User: The target is a bacterial Acb2/Tad1 hairpin domain-containing protein, possibly just one domain of it: MRCTVPKFPQGSIEELENRFLHHAPKKDQAQRYERNRAHALTLAARLVDHCPPSRELSLALTKLEEVVFWANAAIARNE

The starting design is a 93-residue minibinder: MSKAYLRALRIHQSNVRRFYREGDAGKLEGTVEGLVPLLESIAEETDNPELARKIRAAARELSSILAEERPDTRRLAAIVESIADAIFEDAAQ

A model of the two together, with the target as the first chain:
Amino acid sequence: MRCTVPKFPQGSIEELENRFLHHAPKKDQAQRYERNRAHALTLAARLVDHCPPSRELSLALTKLEEVVFWANAAIARNE
Amino acid sequence: MSKAYLRALRIHQSNVRRFYREGDAGKLEGTVEGLVPLLESIAEETDNPELARKIRAAARELSSILAEERPDTRRLAAIVESIADAIFEDAAQ
């Protein structure tokens, strides 16, 4: 099962260009990237405040960084 | 006051300053959007009721500006600077 639906016919020159050419961010994309990062920082602060220092907390913060990375990649790759 | 909240506030303030200097309205607006809920958390935690009122008023004003079609980024930056300074000053007491 595919994880994404292609915008263009697979193997087309348009698909090649979409996947490998550098895309300039749309005007509001930069805002959405920083919005995601800013909300994640706020959540991270709450986690550090509410949870004892631990390997589990460190892992949670790492996963939170990964959440932001993939959310922003979804925006950048599919718009 | 939570040291984690104050640290996060400093980071948000630093980012707002940087994006304002760079003229990056989009990133500045995005930063402020995530800062508002942090301000609400700080207002809930502080023992200083006058400060809590100021924080909630600032959060409301920031949210109002963000809802505009073309948010005034100079005003956003000024409010963030003023409220962050008030919070840090209170925490230093």

Where do they meet?

Model: The binder's first two helices lie against a helical stretch of the target, from Ala30 to His50. The target offers Gln31, Glu34 and Arg35 at one end, Ala38, Leu41, Thr42 and Ala45 in the largely nonpolar middle, and Arg46 and Asp49 at the other end. All structures and binding outcomes here are computed predictions, not measurements. Each round mutates the reference, the best binder so far.

User: True or false: relative to the starting reference, S2R with I11Y would favor binding.

Model: False; predicted binding is far worse. Binder Ser2, in the opening loop, hydrogen-bonds to target Asp49, and Ile11 in helix 1 rests against target Leu41. Both replacements are larger and may not fit, but the variant cannot be placed reliably, so its contacts are unknown.

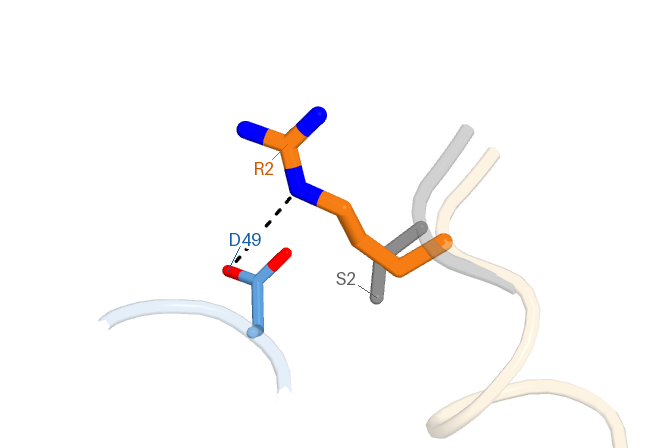
S2R beside target Asp49, with the old side chain gray, the new one orange and target residues blue. Dashes in these pictures mark polar contacts in a single prediction; some don't hold up in repeat predictions, and the text doesn't count them.

User: Can I order F19L with P37V without worrying about losing binding?

Model: No, binding likely drops sharply. Binder Phe19 in helix 1 lies against target Glu34. Pro37 in helix 2 touches target Thr42, and its backbone hydrogen-bonds to target Arg46. No dependable pose emerges; replacing proline might alter the backbone shape behind that bond.

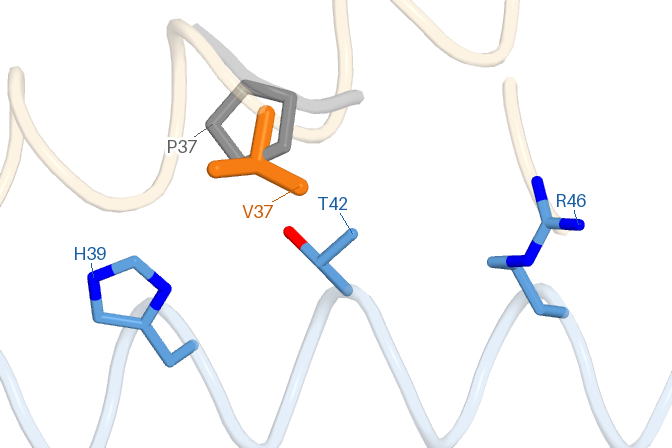
P37V with target His39, Thr42 and Arg46.

User: Is binding impaired by Y5H with E33I?

Model: Yes, severely, in the prediction. Binder Tyr5 in helix 1 spans target Ala45, Arg46 and Asp49. Glu33 in helix 2 hydrogen-bonds to target Gln31 and forms a salt bridge with Arg35. The new arrangement is uncertain, but histidine offers less surface and isoleucine can make neither polar bond.

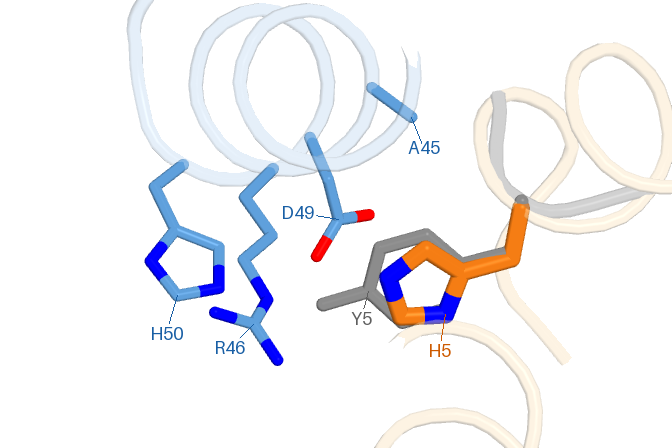
Y5H laid onto the reference pose, with target Ala45, Arg46, Asp49 and His50.

User: Assuming A8F with G26H were built, would it beat the reference?

Model: Probably not; it is expected to fall far short. Binder Ala8 in helix 1 sits against target Leu41, while Gly26 in helix 2 only grazes target Gln31. A ring replacing a methyl group could wedge the helices apart, though there is no trustworthy pose to check.

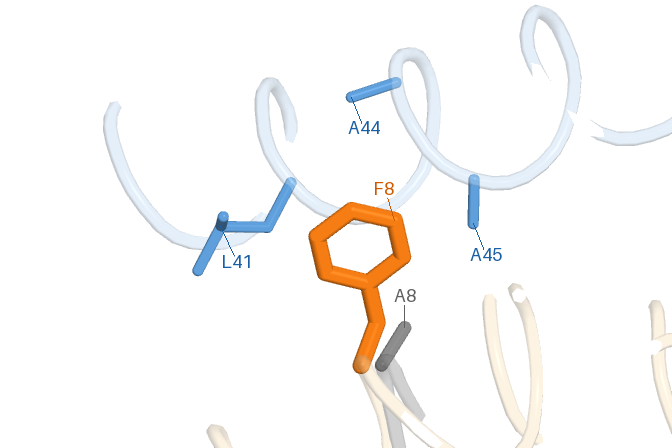
A8F with target Leu41, Ala44 and Ala45.

User: How does S2V with E33R fare against the reference?

Model: It fares much worse in the model. Valine lacks the hydroxyl that binder Ser2 offers target Asp49, and arginine at binder position 33 would face target Arg35 with a like charge. Either could hurt, and the binder finds no clear placement.

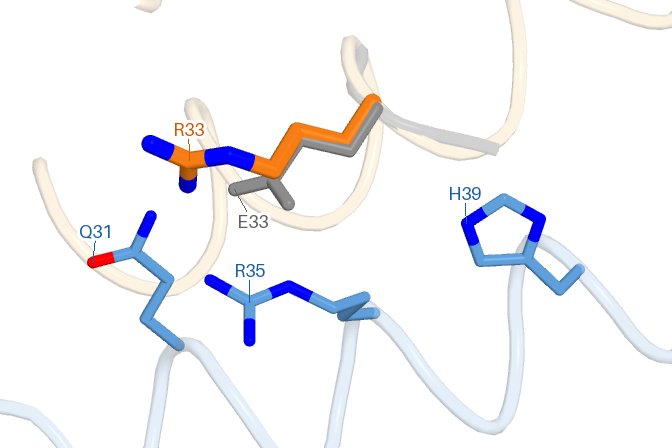
E33R laid onto the reference pose, with target Gln31, Arg35 and His39.

User: Does G26D with G34V outperform the reference?

Model: No, it is predicted to underperform badly. Binder Gly26 is peripheral, but Gly34, also in helix 2, brings its backbone close enough to hydrogen-bond with target Thr42. A branched side chain may block that approach, although the pose is too uncertain to tell.

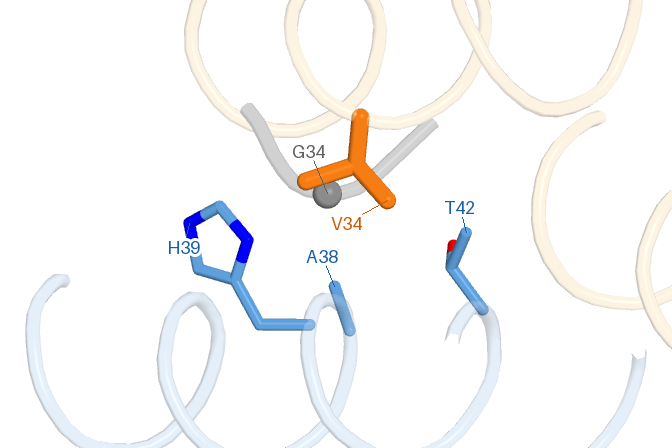
G34V with target Ala38, His39 and Thr42.

User: True or false: A8L with L38G would favor binding.

Model: False; it should strongly disfavor binding. Binder position 8 grows beside target Leu41, while binder Leu38 in helix 2 loses the side chain that touches target Thr42. Glycine may also loosen the helix. The model settles on no reliable complex.

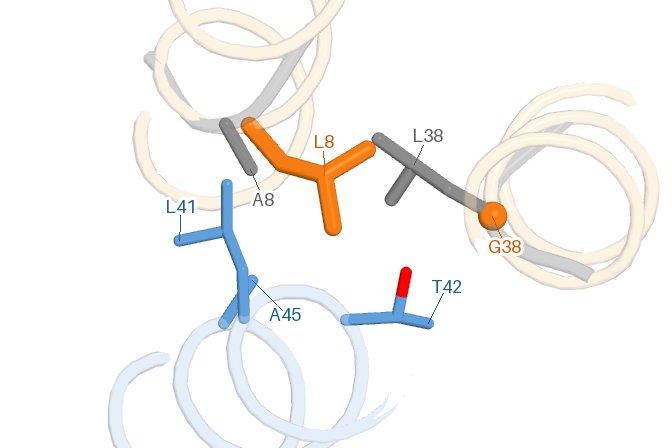
A8L and L38G laid onto the reference pose, with target Leu41, Thr42 and Ala45.

User: Can I order T31A with A78S without risking binding?

Model: No, a large drop is expected. Binder Thr31 in helix 2 only brushes target Glu34 and Ala38, and Ala78 in helix 4 has no consistent target contact. Even so, the variant has no credible pose, which these contacts do not explain.

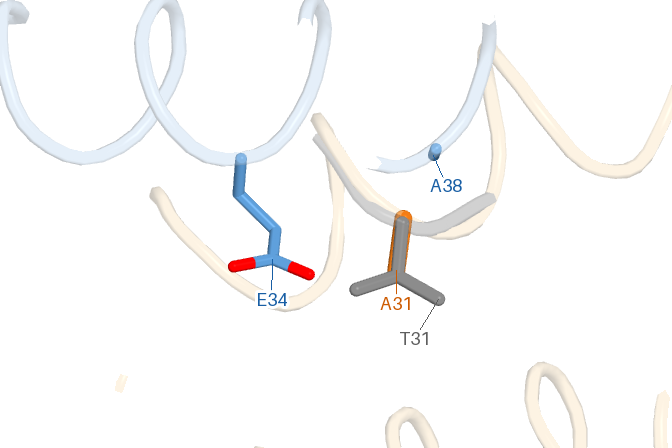
T31A with target Glu34 and Ala38.

User: Is binding impaired by Y5E with E33W?

Model: Yes, modelled binding is heavily impaired. Binder Glu5 gives up the tyrosine's broad packing and puts a negative charge near target Asp49. Binder Trp33 still leans on target Arg35, but the salt bridge and the hydrogen bond to target Gln31 are gone. Both ends of the site appear less well matched.

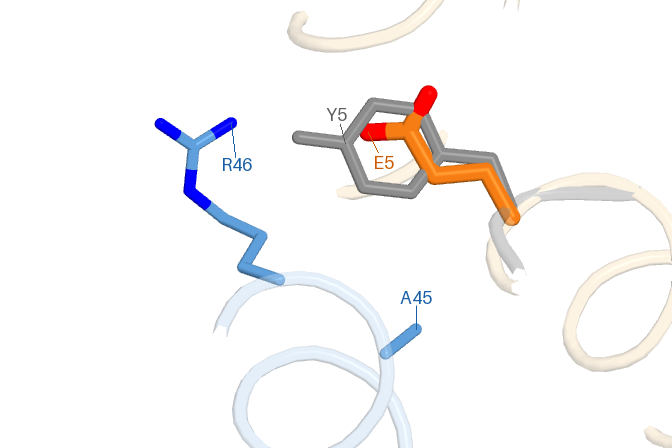
Y5E with target Ala45 and Arg46, the old binder laid onto the new pose.

User: If A8I with E29Y were built, would it beat the reference?

Model: Probably not; it is predicted to fall short. Binder Ile8 reaches target Ala45 as well as Leu41, and Tyr29 in helix 2 touches target Gln31 without the glutamate's hydrogen bond. Elsewhere, binder Ile11 loses target Leu41, and His12 loses its hydrogen bond to target Thr42. The bulk at position 8 may be displacing helix 1.

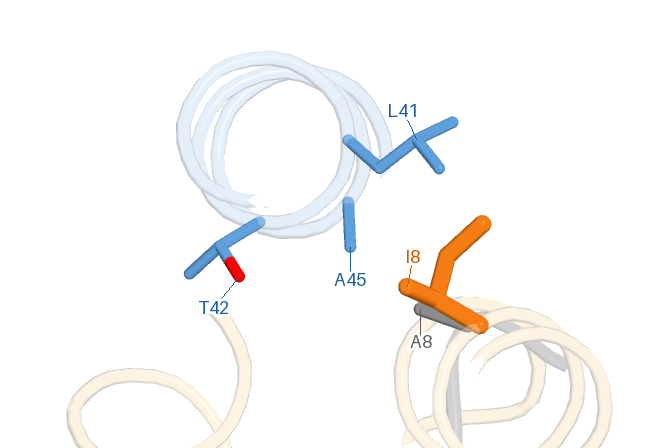
A8I with target Leu41, Thr42 and Ala45.

User: Briefly, how does A4K with A8V compare with the reference?

Model: Its computed binding is far worse. Binder Ala4 in helix 1 nestles against target Ala45 and Val48, and Ala8 against target Leu41. With no firm pose, crowding is only an inference, but it fits the other enlargements of position 8.

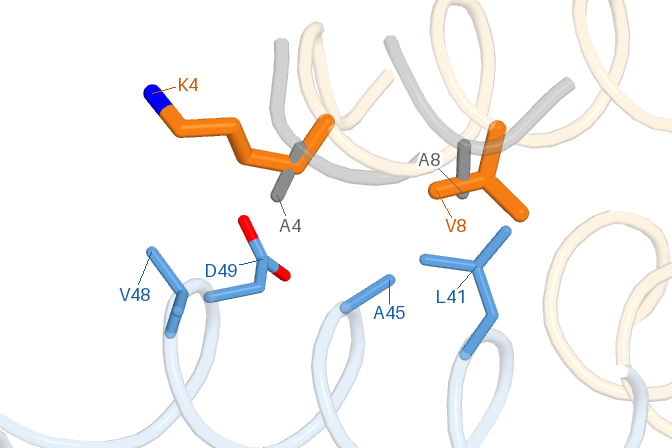
A4K and A8V with target Leu41, Ala45, Val48 and Asp49.

User: Does H12F with T73V outperform the reference?

Model: Yes, it is predicted to outperform, and both mutations enter the reference. Binder Phe12 in helix 1 keeps the histidine's packing against target Ala38 and Leu41 while giving up the hydrogen bond to Thr42. A nonpolar ring plausibly suits this patch better. Binder position 73 in helix 4 has no lasting target contact before or after, but its contribution cannot be separated.

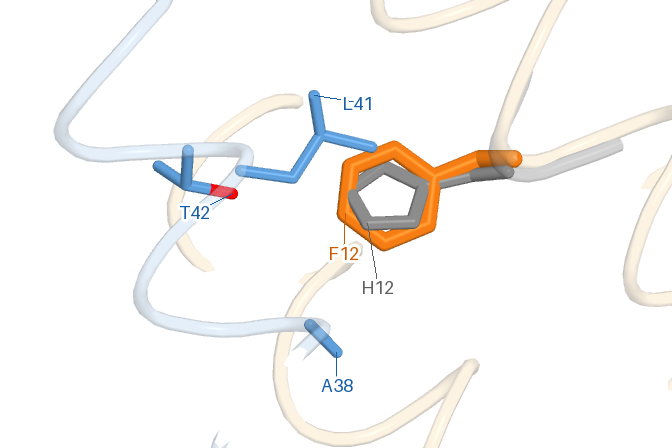
H12F with target Ala38, Leu41 and Thr42.

User: True or false: relative to that reference, E45K with K54R would favor binding.

Model: True, by the prediction, and both are carried forward. Binder Glu45 in helix 2 holds a negative charge near target Asp49, whereas Lys45 forms a salt bridge with it. Turning repulsion into attraction is the likely reason, though K54R, in helix 3 and without regular target contact, is not tested alone.

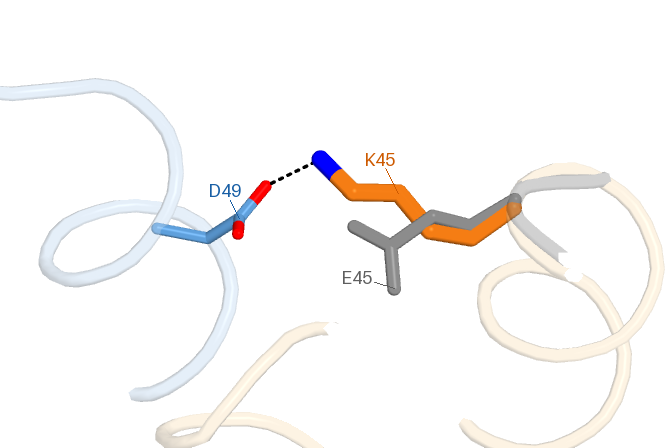
E45K with target Asp49.

User: Can I order F19E with K45Y without worrying about binding?

Model: No, binding likely drops. Binder Glu19 replaces a ring lying against target Glu34 with a like charge. Binder Tyr45 hardly reaches target Asp49, so the salt bridge disappears. Both changes seem poorly suited to these acidic neighbors.

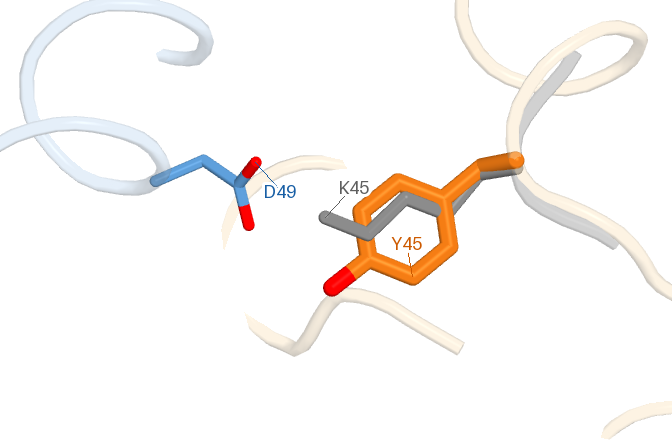
K45Y with target Asp49.

User: Is binding impaired by A8W with I11M?

Model: Yes, the predicted loss is large. Binder Ala8 and Ile11 both meet target Leu41. Tryptophan adds great bulk, and methionine swaps a branched side chain for a flexible one. No convincing pose results, again suggesting little room at position 8.

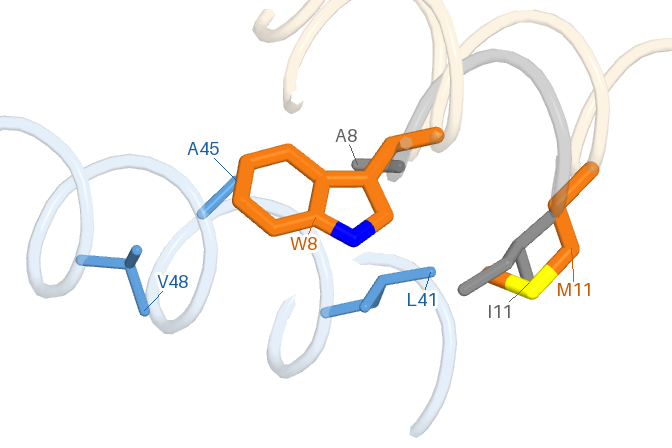
A8W and I11M with target Leu41, Ala45 and Val48.

User: Assuming F19I with E33I were built, would it beat the reference?

Model: Probably not; weaker binding is expected. Binder Ile19 still touches target Glu34, and binder Thr31 gains a hydrogen bond to that residue. Binder Ile33 packs against target Arg35 and His39 but forfeits the salt bridge and the bond to target Gln31. Nonpolar contact seems a poor substitute for them.

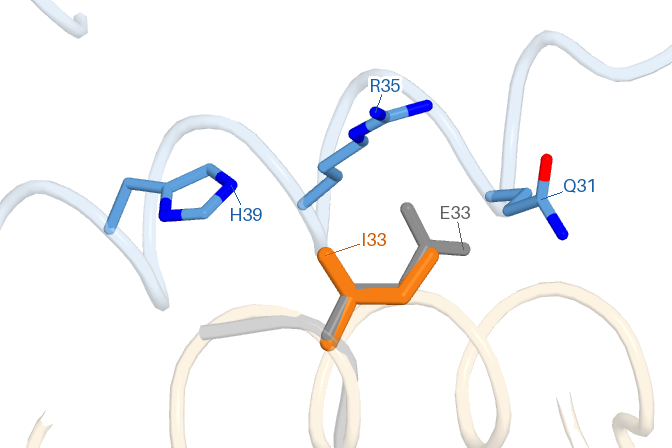
E33I with target Gln31, Arg35 and His39.

User: In short, how does F19H with G30F fare against the reference?

Model: It fares worse in the model. Binder His19 keeps contact with target Glu34 and adds a hydrogen bond. In helix 2, where Gly30 only skims the surface, Phe30 presses against target Gln31, Arg32 and Arg35. Binder Tyr5 and Thr31 gain hydrogen bonds to target Asp49 and Glu34, respectively. However, binder Glu29 loses its packing with target Gln31, and Glu33 loses its bond to Gln31 and its packing with Arg35. The new ring may be pushing these glutamates aside.

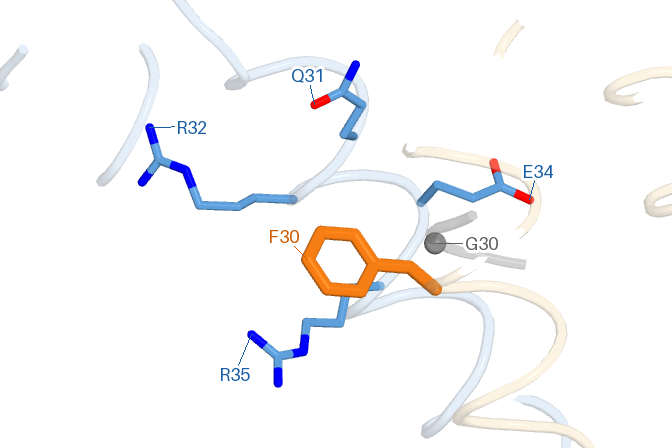
G30F with target Gln31, Arg32, Glu34 and Arg35.

User: Does F12M with N15D outperform the reference?

Model: No, it is expected to underperform by a wide margin. Methionine removes the binder's ring from target Ala38 and Leu41. Binder Asn15 in helix 1 lies just within reach of target Glu34, which could repel an aspartate. The pose is unreliable, so the cause stays open.

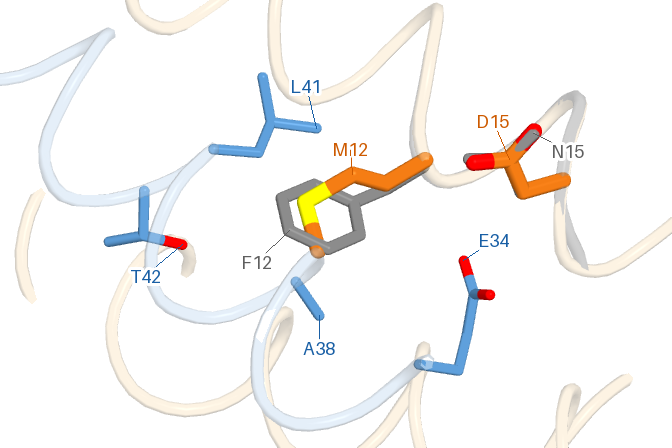
F12M and N15D laid onto the reference pose, with target Glu34, Ala38, Leu41 and Thr42.

User: Which design is best overall?

Model: The one carrying H12F, E45K, K54R and T73V. It has a confidently modelled interface and is predicted to bind far better than the start. Its sequence is: MSKAYLRALRIFQSNVRRFYREGDAGKLEGTVEGLVPLLESIAEKTDNPELARRIRAAARELSSILAEERPDVRRLAAIVESIADAIFEDAAQ

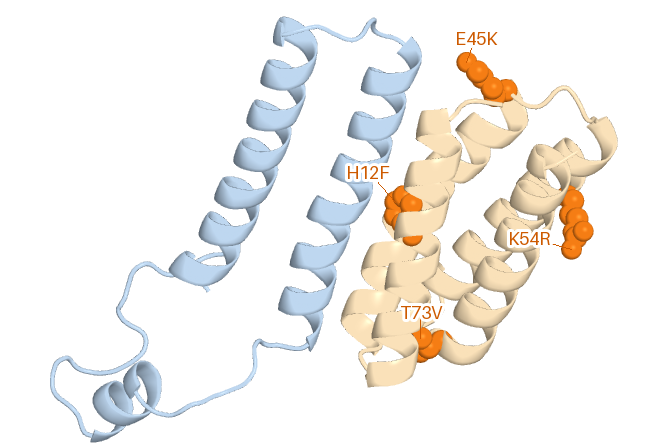
The final complex, with the target pale blue, the binder pale orange and side chains that differ from the start as orange spheres.

User: What does this target want from a binder?

Model: Since mutations come in pairs, each preference is an inference. In the middle of the site, the predictions favor a nonpolar ring at binder position 12 against target Ala38 and Leu41, supported by Ile11 and a small Ala8. Binder Gly34, Pro37 and Leu38 fit closely around target Thr42, with Pro37 and Ser41 hydrogen-bonding to target Arg46.

Toward target Asp49, they favor a positive side chain at binder position 45, a hydroxyl at 2, a small residue at 4 and a broad tyrosine at 5. At the opposite end, they favor binder Glu33 for target Gln31 and Arg35, Glu29 beside Gln31, and Phe19 and Lys27 against target Glu34.

They disfavor added bulk at binder positions 4, 8, 30 and 34, negative charge near target Glu34 or Asp49, and trading the Glu33 salt bridge for nonpolar contact or positive charge.